# Questions and predictions for a minibinder against an HTH LytTR-type target

The target is the HTH LytTR-type domain-containing protein from Paenibacillus.

Target sequence: MSMISATTDLEGQSGLVPVRGEDIIFLGTDSSSSIILLHTLDSVFYTTGTLKYWTRVLNASGYTFYLADRNNSINIHNIVEINSLLKVAYFERERTKDSKYCTMSKSGIKKVCQLVGELNTSVVFN

Starting minibinder, the first parent sequence: QDEEEEKERRLAREFSVAELEELSRFFERFRPKLDEAEFLEAARENFSPRQREFLRLLYRRVNQ

Co-folded model of the target and the binder:
């Protein structure tokens, strides 16, 4: 298990809080800065760097993140459903209007589906 | 092609799960029955301009 030190605000005013790697459902980017969003089911946390760097770091730490498009790196083990029409991954089976999802490029969804199959996860495809 | 795919994803990220699921249900119900112009006209009464643009991009992707 790895802990990532991150903030609860974009500006870094909160100071550092620990985020468990297994709780991260996907990494996102802020298009205007070098800020990485660490998405959990209920919250978002912030750190600096690039998606490429954080994907490599987390995977070297035993996780399976994949850059599914230019803006997202998905924690494969946290996917519970994939919608092939919309090209999105869901992280909860029963969803509310505020539930999160992650978009994937055409090539990204193909690779994510391969990874889900290889890892023998229980993912619903619709 | 790549530019339209990127726009589609950008628009999708602006929607809630509820909106995405409603858009998907509408698409699946009406896309097989209507040409593009009829489909977008049917969408006009129920969806915002951004939601309609997403449906247009989706229609073109599926029917190309």
């Amino acid at each position: 298990m790895s802990m990532i030190s991150a903030t609860t605000d974009l500006e870094g005013q909160s100071g550092l809080v620990p985020v468990r790697g297994e709780d991260i459902i996907f990494l996102g980017t802020d298009s205007s800065s070098s800020i990485i969003l660490l998405h959990t089911l209920d919250s978002v946390f912030y750190t600096t760097g690039t998606l490429k760097y954080w994907t490599r770091v987390l995977n070297a730490s035993g996780y399976t993140f994949y850059l599914a498009d230019r803006n997202n790196s998905i924690n494969i083990h946290n996917i519970v459903e994939i919608n092939s029409l919309l090209k999105v991954a869901y992280f909860e089976r029963e969803r509310t209007k505020d539930s999160k999802y992650c978009t994937m490029s055409k090539s990204g969804i193909k690779k994510v589906c391969q990874l889900v199959g290889e890892l023998n996860t229980s993912v619903v495809f619709n | 092609q790549d530019e339209e795919e990127e726009k589609e994803r950008r628009l999708a990220r602006e929607f809630s799960v509820a909106e995405l699921e409603e858009l998907s249900r509408f698409f699946e119900r009406f896309r097989p029955k209507l040409d593009e112009a009829e489909f977008l006209e049917a969408a006009r009464e129920n969806f915002s301009p951004r939601q309609r643009e997403f449906l247009r991009l989706l229609y073109r992707r599926v029917n190309q």

Nothing here is measured in a laboratory: the structures are computed, and each effect is called from how a structure prediction model rates the interface.

## Trial 1: F15M and V17E

What happens when the binder's F15 becomes methionine and V17 becomes glutamate? F15, in the loop after helix 1, makes a hydrogen bond through its backbone to the target's Y101. V17, at the start of helix 2, rests against the target's Y90, R95, S99 and Y101.

Prediction: the pair is strongly harmful, and the parent sequence stays unchanged. The model no longer places either new residue confidently against the target, so there are no new contacts to read. V17E puts a charge where a nonpolar side chain lay beside two tyrosines, which may contribute, but the trial can't separate the two mutations.

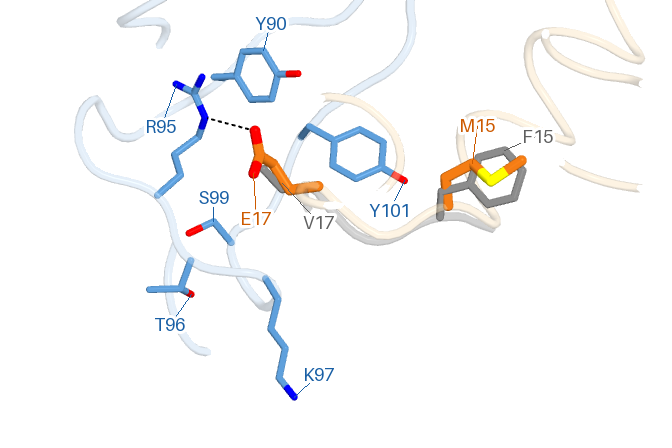
Close-up of F15M and V17E, with old side chains in gray, new ones in orange and the target's Y90, R95, T96, K97, S99 and Y101 in blue. Only one of the repeated predictions is pictured each time, with dashes for its possible hydrogen bonds; the text follows the consensus of the predictions, so the two can differ.

## Trial 2: S24E

How does a longer, acidic side chain fare at position 24? The binder's S24, in helix 2, is small and polar, and its only listed contact is with the target's L86.

Prediction: S24E is helpful. It ranks higher than its parent and is carried forward. E24 keeps the contact with L86 and adds a hydrogen bond to the target's N83. Since this is the only mutation, the gain belongs to it, and the likely reason is the added polar partner.

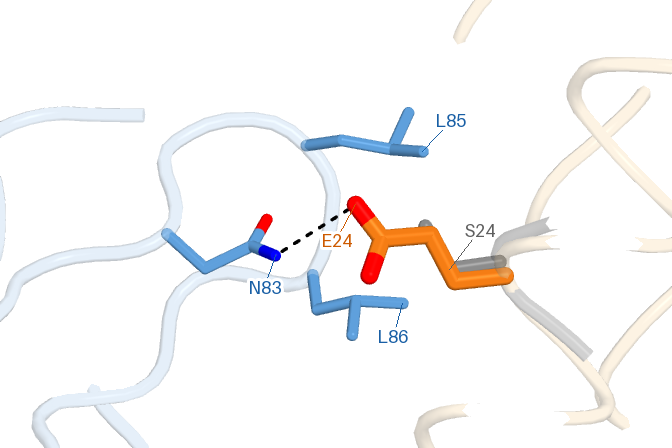
Close-up of S24E with the target's N83, L85 and L86.

## Trial 3: R9S and R52Q

Does the binder need a large, charged residue at position 9? R9, in helix 1, forms a salt bridge with the target's D69 and touches T103, M104 and S105, but it also lies near K87, which has the same charge. R9S removes that side chain. R52Q, in helix 4, changes a residue with no lasting target contact.

Prediction: the pair is harmless, with a rank about level with the parent sequence, which is kept. S9 only grazes D69, T103 and M104, while the binder's E5 gains a contact with S105. Perhaps losing the salt bridge is offset by relief from the like charge of K87.

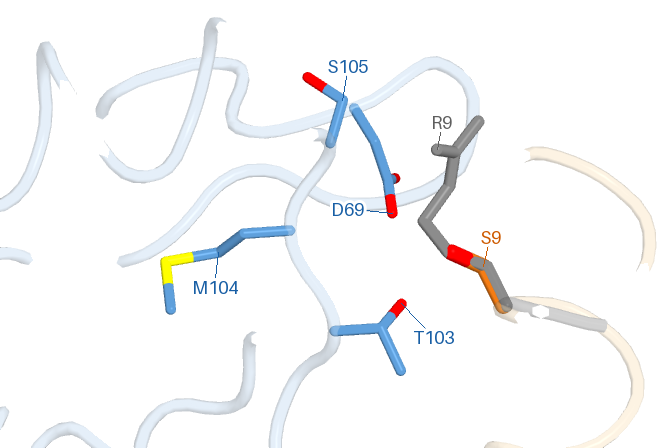
Close-up of R9S with the target's D69, T103, M104 and S105.

## Trial 4: E5L, R9Y, F15W and R61L

Can larger or more nonpolar side chains replace four binder residues at once? In helix 1, E5 forms a salt bridge with the target's K87, and its side chain hydrogen-bonds to the backbone of K106. R9 pairs with D69, and F15 offers its backbone hydrogen bond to Y101. In helix 4, R61 hydrogen-bonds to the backbone of L85 and lies along K87.

Prediction: this is a far poorer predicted binder, and none of the four mutations is kept. L5 only grazes K87, and L61 has no lasting contact. Y9 reaches L86, V88 and T103, and W15 keeps the backbone bond. The binder's R13 also loses its contacts with D69 and N71. Lost charged and polar contacts are a plausible cause, but no single mutation can be blamed.

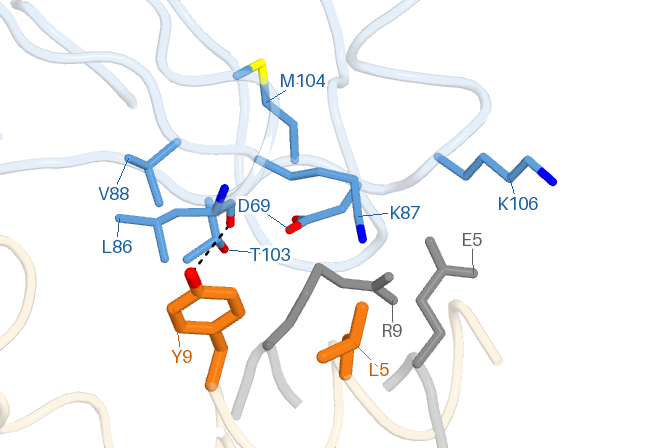
Close-up of E5L and R9Y with the target's D69, L86, K87, V88, T103, M104 and K106.

## Trial 5: E6K and R13H

What if two charged residues of helix 1 change together? The binder's E6 lies against the target's R70. R13 forms a salt bridge with D69 and hydrogen bonds to N71 and T103. The mutations reverse the charge at position 6 and shorten the side chain at position 13.

Prediction: the double mutant ranks plainly lower, so the parent sequence stands. K6 loses its contact with R70, as might be expected between two positive charges. H13 holds on to T103 but gives up D69 and N71. Either change could be responsible.

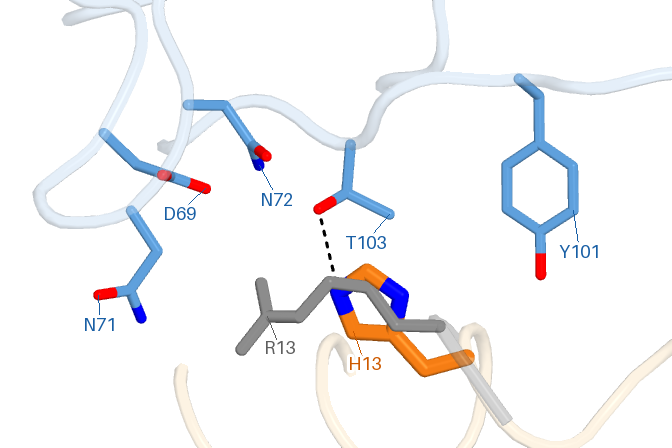
Close-up of R13H with the target's D69, N71, N72, Y101 and T103.

## Trial 6: E5D, R9S, S16T and F27V

Can four modest trims and swaps work together? The binder's E5 pairs with the target's K87 and also holds K106. R9 pairs with D69 near the like-charged K87. S16, in the loop before helix 2, grazes K97 and Y101, and F27, in helix 2, rests on L85.

Prediction: the set is helpful, and all four mutations join the parent sequence. D5 keeps its partners and adds S105. S9 touches its neighbors only lightly, T16 behaves like S16, and V27 still meets L85. Elsewhere, the binder's E8 gains a salt bridge with K87, E24 reaches L85 and R61 reaches K106, while L58 leaves L85. The extra charge pairing may help, but the credit can't be divided among the four.

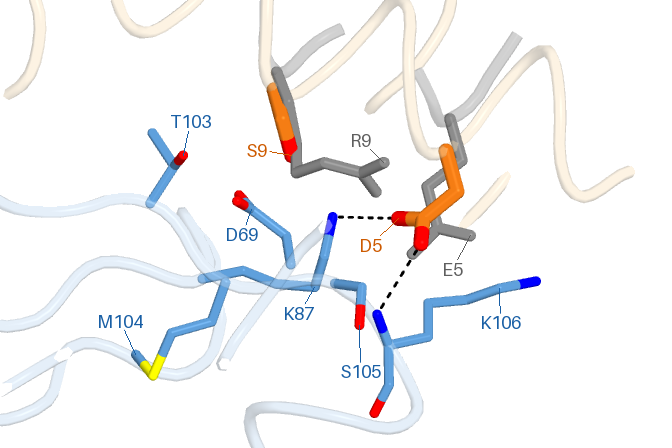
Close-up of E5D and R9S with the target's D69, K87, T103, M104, S105 and K106.

## Trial 7: R61L

What does the arginine at position 61 contribute? In helix 4, the binder's R61 hydrogen-bonds to the backbone of the target's L85 and lies along K87 and K106, despite sharing their positive charge. Leucine is nonpolar and cannot make that bond with its side chain.

Prediction: R61L is strongly harmful, and R61 remains. L61 only grazes L85 and K87. The binder's E28 and V62 both gain contact with L85, yet this does not make up the loss. With just one mutation in play, the drop belongs to it, probably because the side chain's hydrogen bond is gone.

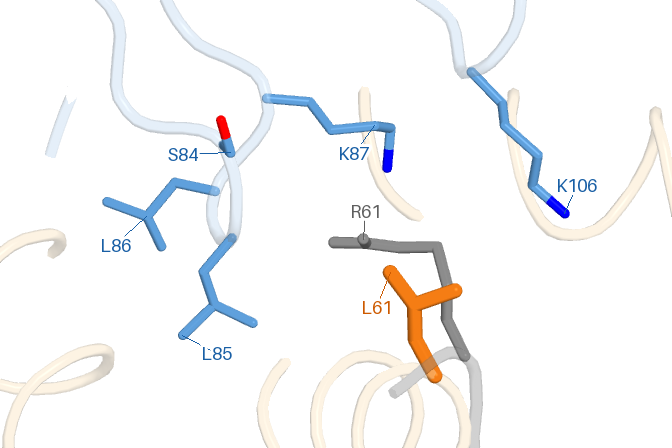
Close-up of R61L with the target's S84, L85, L86, K87 and K106.

## Trial 8: D5T, E6A, R61K and V62I

Do milder replacements serve at both ends of the binder? In helix 1, D5 pairs with the target's K87 and holds K106, while E6 pairs with R70. In helix 4, R61 bonds to the backbone of L85, and V62 grazes the same residue.

Prediction: the combination ranks far lower, and the parent sequence is retained. T5 has no lasting contact, and A6 only brushes R70. K61 keeps the hydrogen bond to L85 but loses its broader contact with K87 and K106, while I62 settles on L85. The binder's R13 also lets go of N71. Removing negative charge near K87 and K106 may matter, though four simultaneous changes leave the cause open.

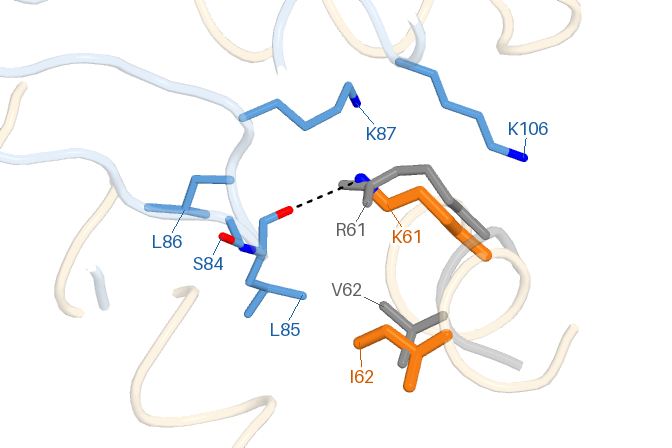
Close-up of R61K and V62I with the target's S84, L85, L86, K87 and K106.

## Trial 9: E21M

Is the charge at position 21 needed? The binder's E21, in helix 2, forms a salt bridge with the target's R95. Methionine is of similar length but uncharged.

Prediction: E21M is harmless, ranking about the same, and E21 stays in the parent sequence. M21 has no lasting target contact, although the binder's L58 now meets L85. The salt bridge with R95 therefore seems to add little to the predicted binding.

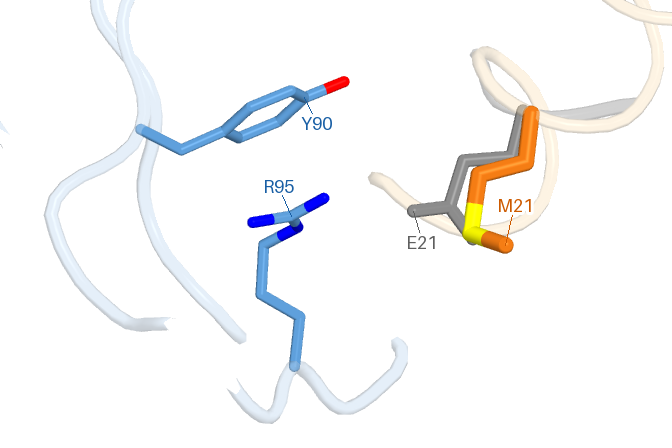
Close-up of E21M with the target's Y90 and R95.

## Trial 10: E14G, L20Y, E24Y and F54H

How do four changes spread over three helices behave? The binder's E14, in helix 1, grazes the target's Y101. In helix 2, L20 rests on L86 and Y101, while E24 bonds to N83 and touches L85 and L86. F54, in helix 4, lies on L86.

Prediction: this is a much poorer predicted binder, and the parent sequence is unchanged. The model loses confidence in where all four new residues sit against the target. Without a dependable placement, the contacts can't explain the result or single out a mutation.

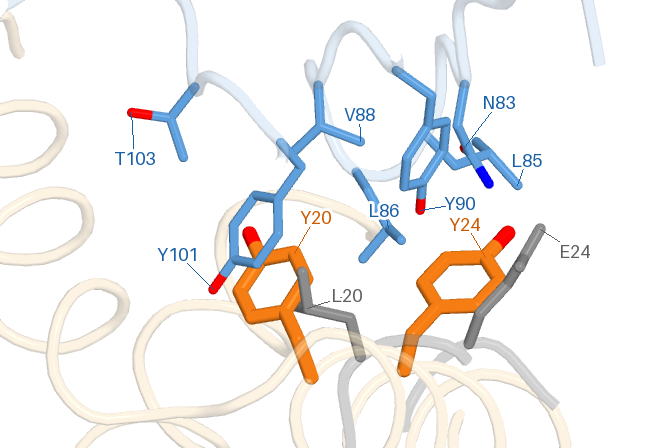
Close-up of L20Y and E24Y with the target's N83, L85, L86, V88, Y90, Y101 and T103.

## Trial 11: D5E, S9R, E24S and V27F

What if four positions return to their starting residues, leaving only T16 from the earlier changes? In the parent sequence, the binder's D5 pairs with the target's K87 and touches S105 and K106. S9 makes light contact, E24 bonds to N83, and V27 rests on L85.

Prediction: the reversal is strongly harmful, so D5, S9, E24 and V27 all stay. E5 keeps K87 and K106 but not S105. R9 regains its salt bridge with D69, again close to the like-charged K87. S24 loses N83, and F27 still touches L85. E8 also loses its salt bridge with K87. The lost bond to N83 probably contributes, since S24E alone is predicted to help, but the other shares are unknown.

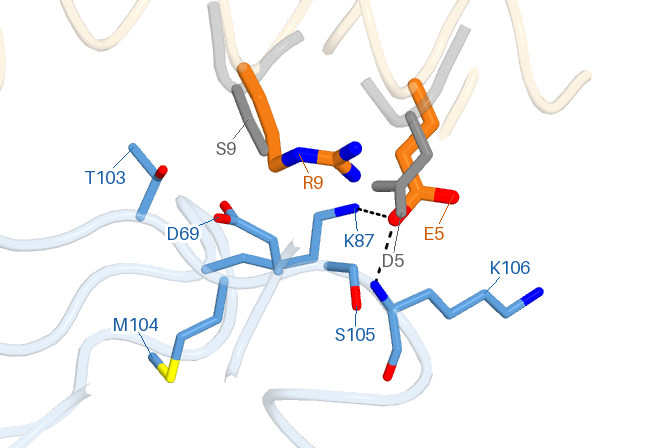
Close-up of D5E and S9R with the target's D69, K87, T103, M104, S105 and K106.

## Trial 12: E6T

Does the binder depend on its acidic residue at position 6? E6, in helix 1, forms a salt bridge with the target's R70. Threonine is shorter and uncharged.

Prediction: E6T makes no real difference, and the parent sequence keeps E6. T6 only brushes R70, while the binder's Q1 gains a contact with S105. Pairing with R70 appears dispensable in the model.

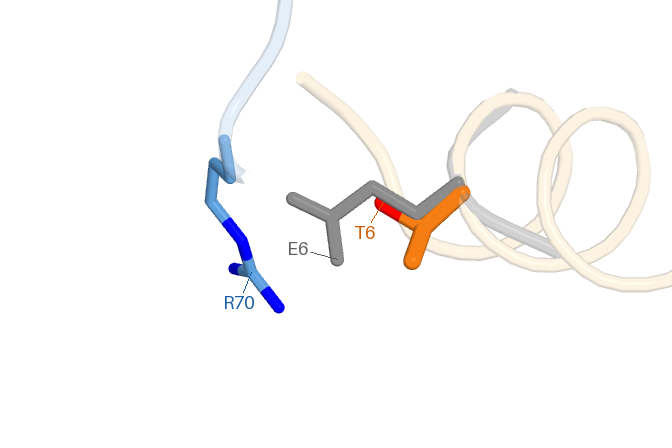
Close-up of E6T with the target's R70.

## Trial 13: E8S and R13L

What becomes of helix 1 when two of its charges are removed? The binder's E8 forms a salt bridge with the target's K87. R13 pairs with D69 and hydrogen-bonds to N71 and T103.

Prediction: the pair ranks far lower, and both original residues remain. S8 merely grazes K87. L13 touches Y101 and T103 but can't replace the salt bridge or side-chain hydrogen bonds. New contacts from the binder's L58 to L85 and L86 don't rescue the design. Loss of charge pairing is the likely theme, with the split between positions 8 and 13 unresolved.

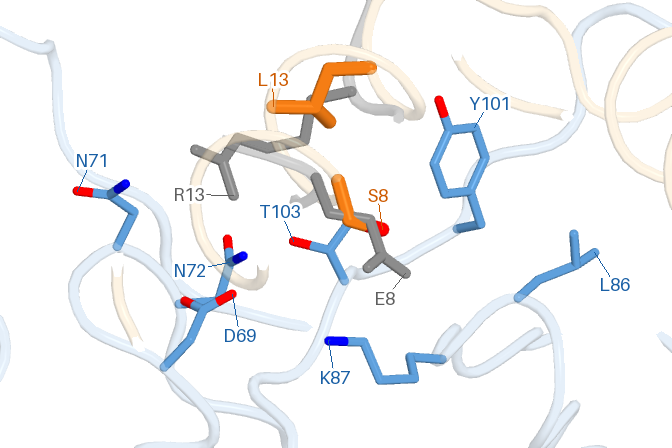
Close-up of E8S and R13L with the target's D69, N71, N72, L86, K87, Y101 and T103.

## Trial 14: E14M

Does it matter whether position 14 is charged? The binder's E14, near the end of helix 1, only grazes the target's Y101.

Prediction: E14M is harmless, with a rank close to that of the parent sequence, which keeps E14. M14 makes the same faint contact, while the binder's L58 gains L85. A residue with so little contact probably has little to lose.

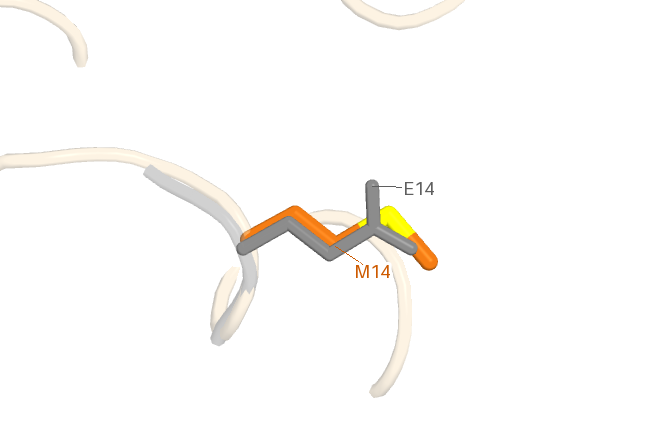
Close-up of E14M, with no target residue close enough to be drawn.

## Trial 15: E24D

Can a shorter acid do the work of E24? In helix 2, the binder's E24 hydrogen-bonds to the target's N83 and rests on L85 and L86.

Prediction: E24D ranks about level, and E24 is retained. D24 keeps the bond to N83 and the contact with L86 but drops L85. The binder's L58 and V62 gain contacts with L86 and L85, respectively, and R13 adds a backbone hydrogen bond to Y101. Both acids reach N83, which may be why the exchange is tolerated.

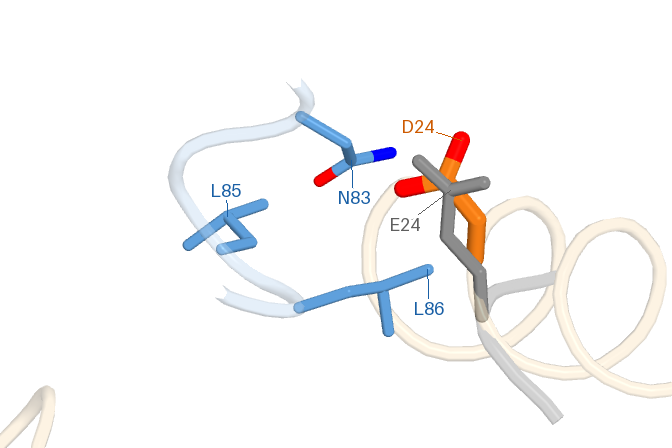
Close-up of E24D with the target's N83, L85 and L86.

## Trial 16: R61E

Would a negative charge at position 61 suit the lysines nearby? The binder's R61 bonds to the backbone of the target's L85 and lies along K87 and K106.

Prediction: R61E is harmful, a plain step down, and R61 stays. E61 does gain a salt bridge with K87 and still touches K106, but its bond to L85 is gone. As that bond is also missing in R61L, it looks more valuable here than a better charge match.

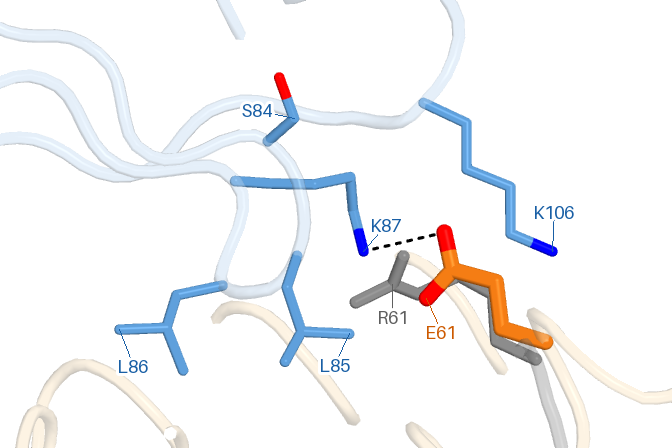
Close-up of R61E with the target's S84, L85, L86, K87 and K106.

## Trial 17: A18P and R31A

What do a proline early in helix 2 and an alanine further along it do? The binder's A18 rests on the target's K97, whereas R31 has no lasting target contact.

Prediction: the pair is a better predicted binder, and both mutations enter the parent sequence. P18 keeps K97 and adds T96, while A31 remains without contact. Proline's larger side chain may account for the wider contact, but R31A can't be ruled out as a contributor.

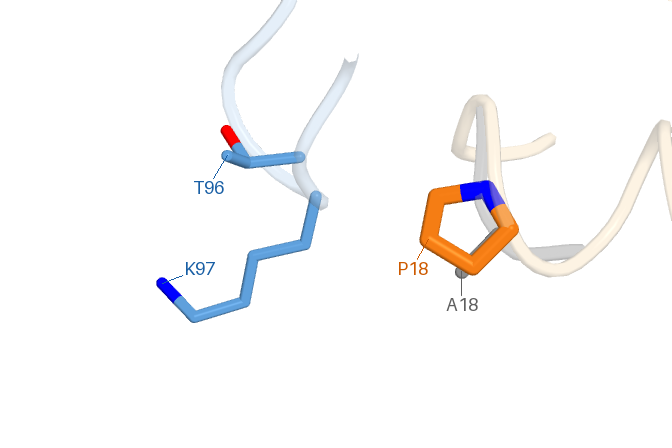
Close-up of A18P with the target's T96 and K97.

## Trial 18: F15I and E24R

How does the updated parent sequence respond to a smaller nonpolar residue at 15 and a reversed charge at 24? The binder's F15 gives a backbone hydrogen bond to the target's Y101, and E24 bonds to N83 while touching L85 and L86.

Prediction: the two together are strongly harmful, and neither is kept. I15 retains its backbone bond. R24 still rests on L85 and L86 but loses N83, and the binder's E28 gains L85. The missing bond to N83 is a likely factor, though F15I may also contribute.

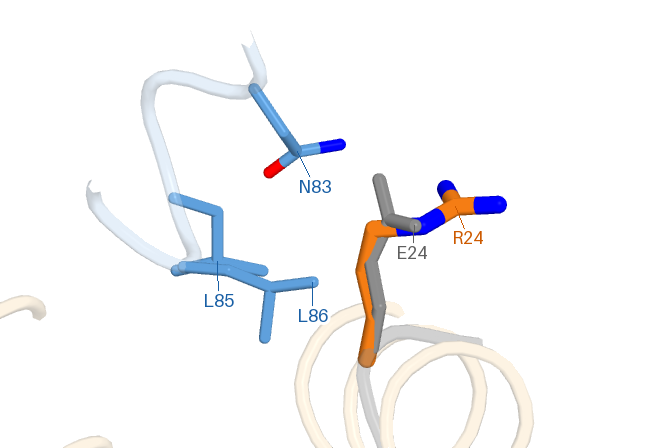
Close-up of E24R with the target's N83, L85 and L86.

## The final sequence

Which sequence ranks highest? It is the parent left after A18P and R31A, carrying E5D, R9S, S16T, A18P, S24E, F27V and R31A. It is predicted to be far better than the starting design.

Final sequence: QDEEDEKESRLAREFTVPELEELERFVERFAPKLDEAEFLEAARENFSPRQREFLRLLYRRVNQ

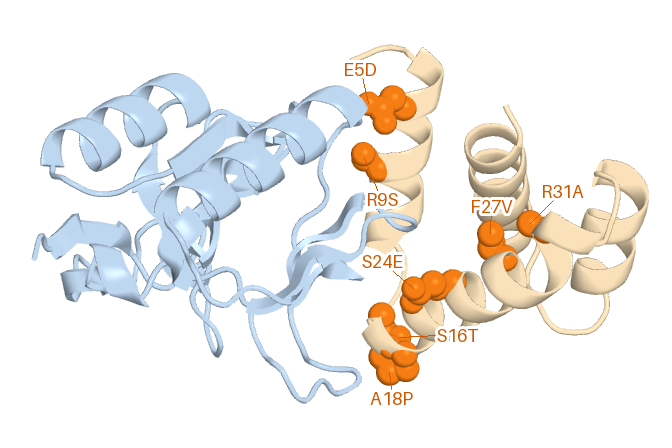
The whole final complex, with the target in pale blue, the binder in pale orange and the side chains that differ from the start as orange spheres.

## What does this target want from a binder?

The predictions favor an arginine at position 61, where the side chain can bond to the backbone of the target's L85. Leucine and glutamate each rank lower on their own. Lysine keeps the bond but appears only in a failing combination, so its own effect is unknown.

At position 24, they favor an acid that reaches N83. Glutamate improves on serine, and aspartate matches glutamate. Serine, tyrosine and arginine later appear in much poorer combinations, which fits but doesn't isolate them.

Helix 1 seems to want negative charge facing K87 and K106, from D5 and E8, and an arginine at 13 for D69, N71 and T103. This advice is less certain, because every change at these positions comes with others. Position 9 tolerates a small serine, despite the lost salt bridge with D69.

Around Y90, L86 and Y101, keeping V17, L20 and F54 nonpolar is the cautious choice, as is keeping F15, though their replacements are tested only in groups. P18 and V27 belong to improved combinations without proven individual credit.

Not every charge pair matters equally: E6 and E21 can lose theirs at little predicted cost, and E14 tolerates methionine. What the predictions advise against is giving up the bonds to L85 and N83, or stripping several charged residues from helix 1 at once.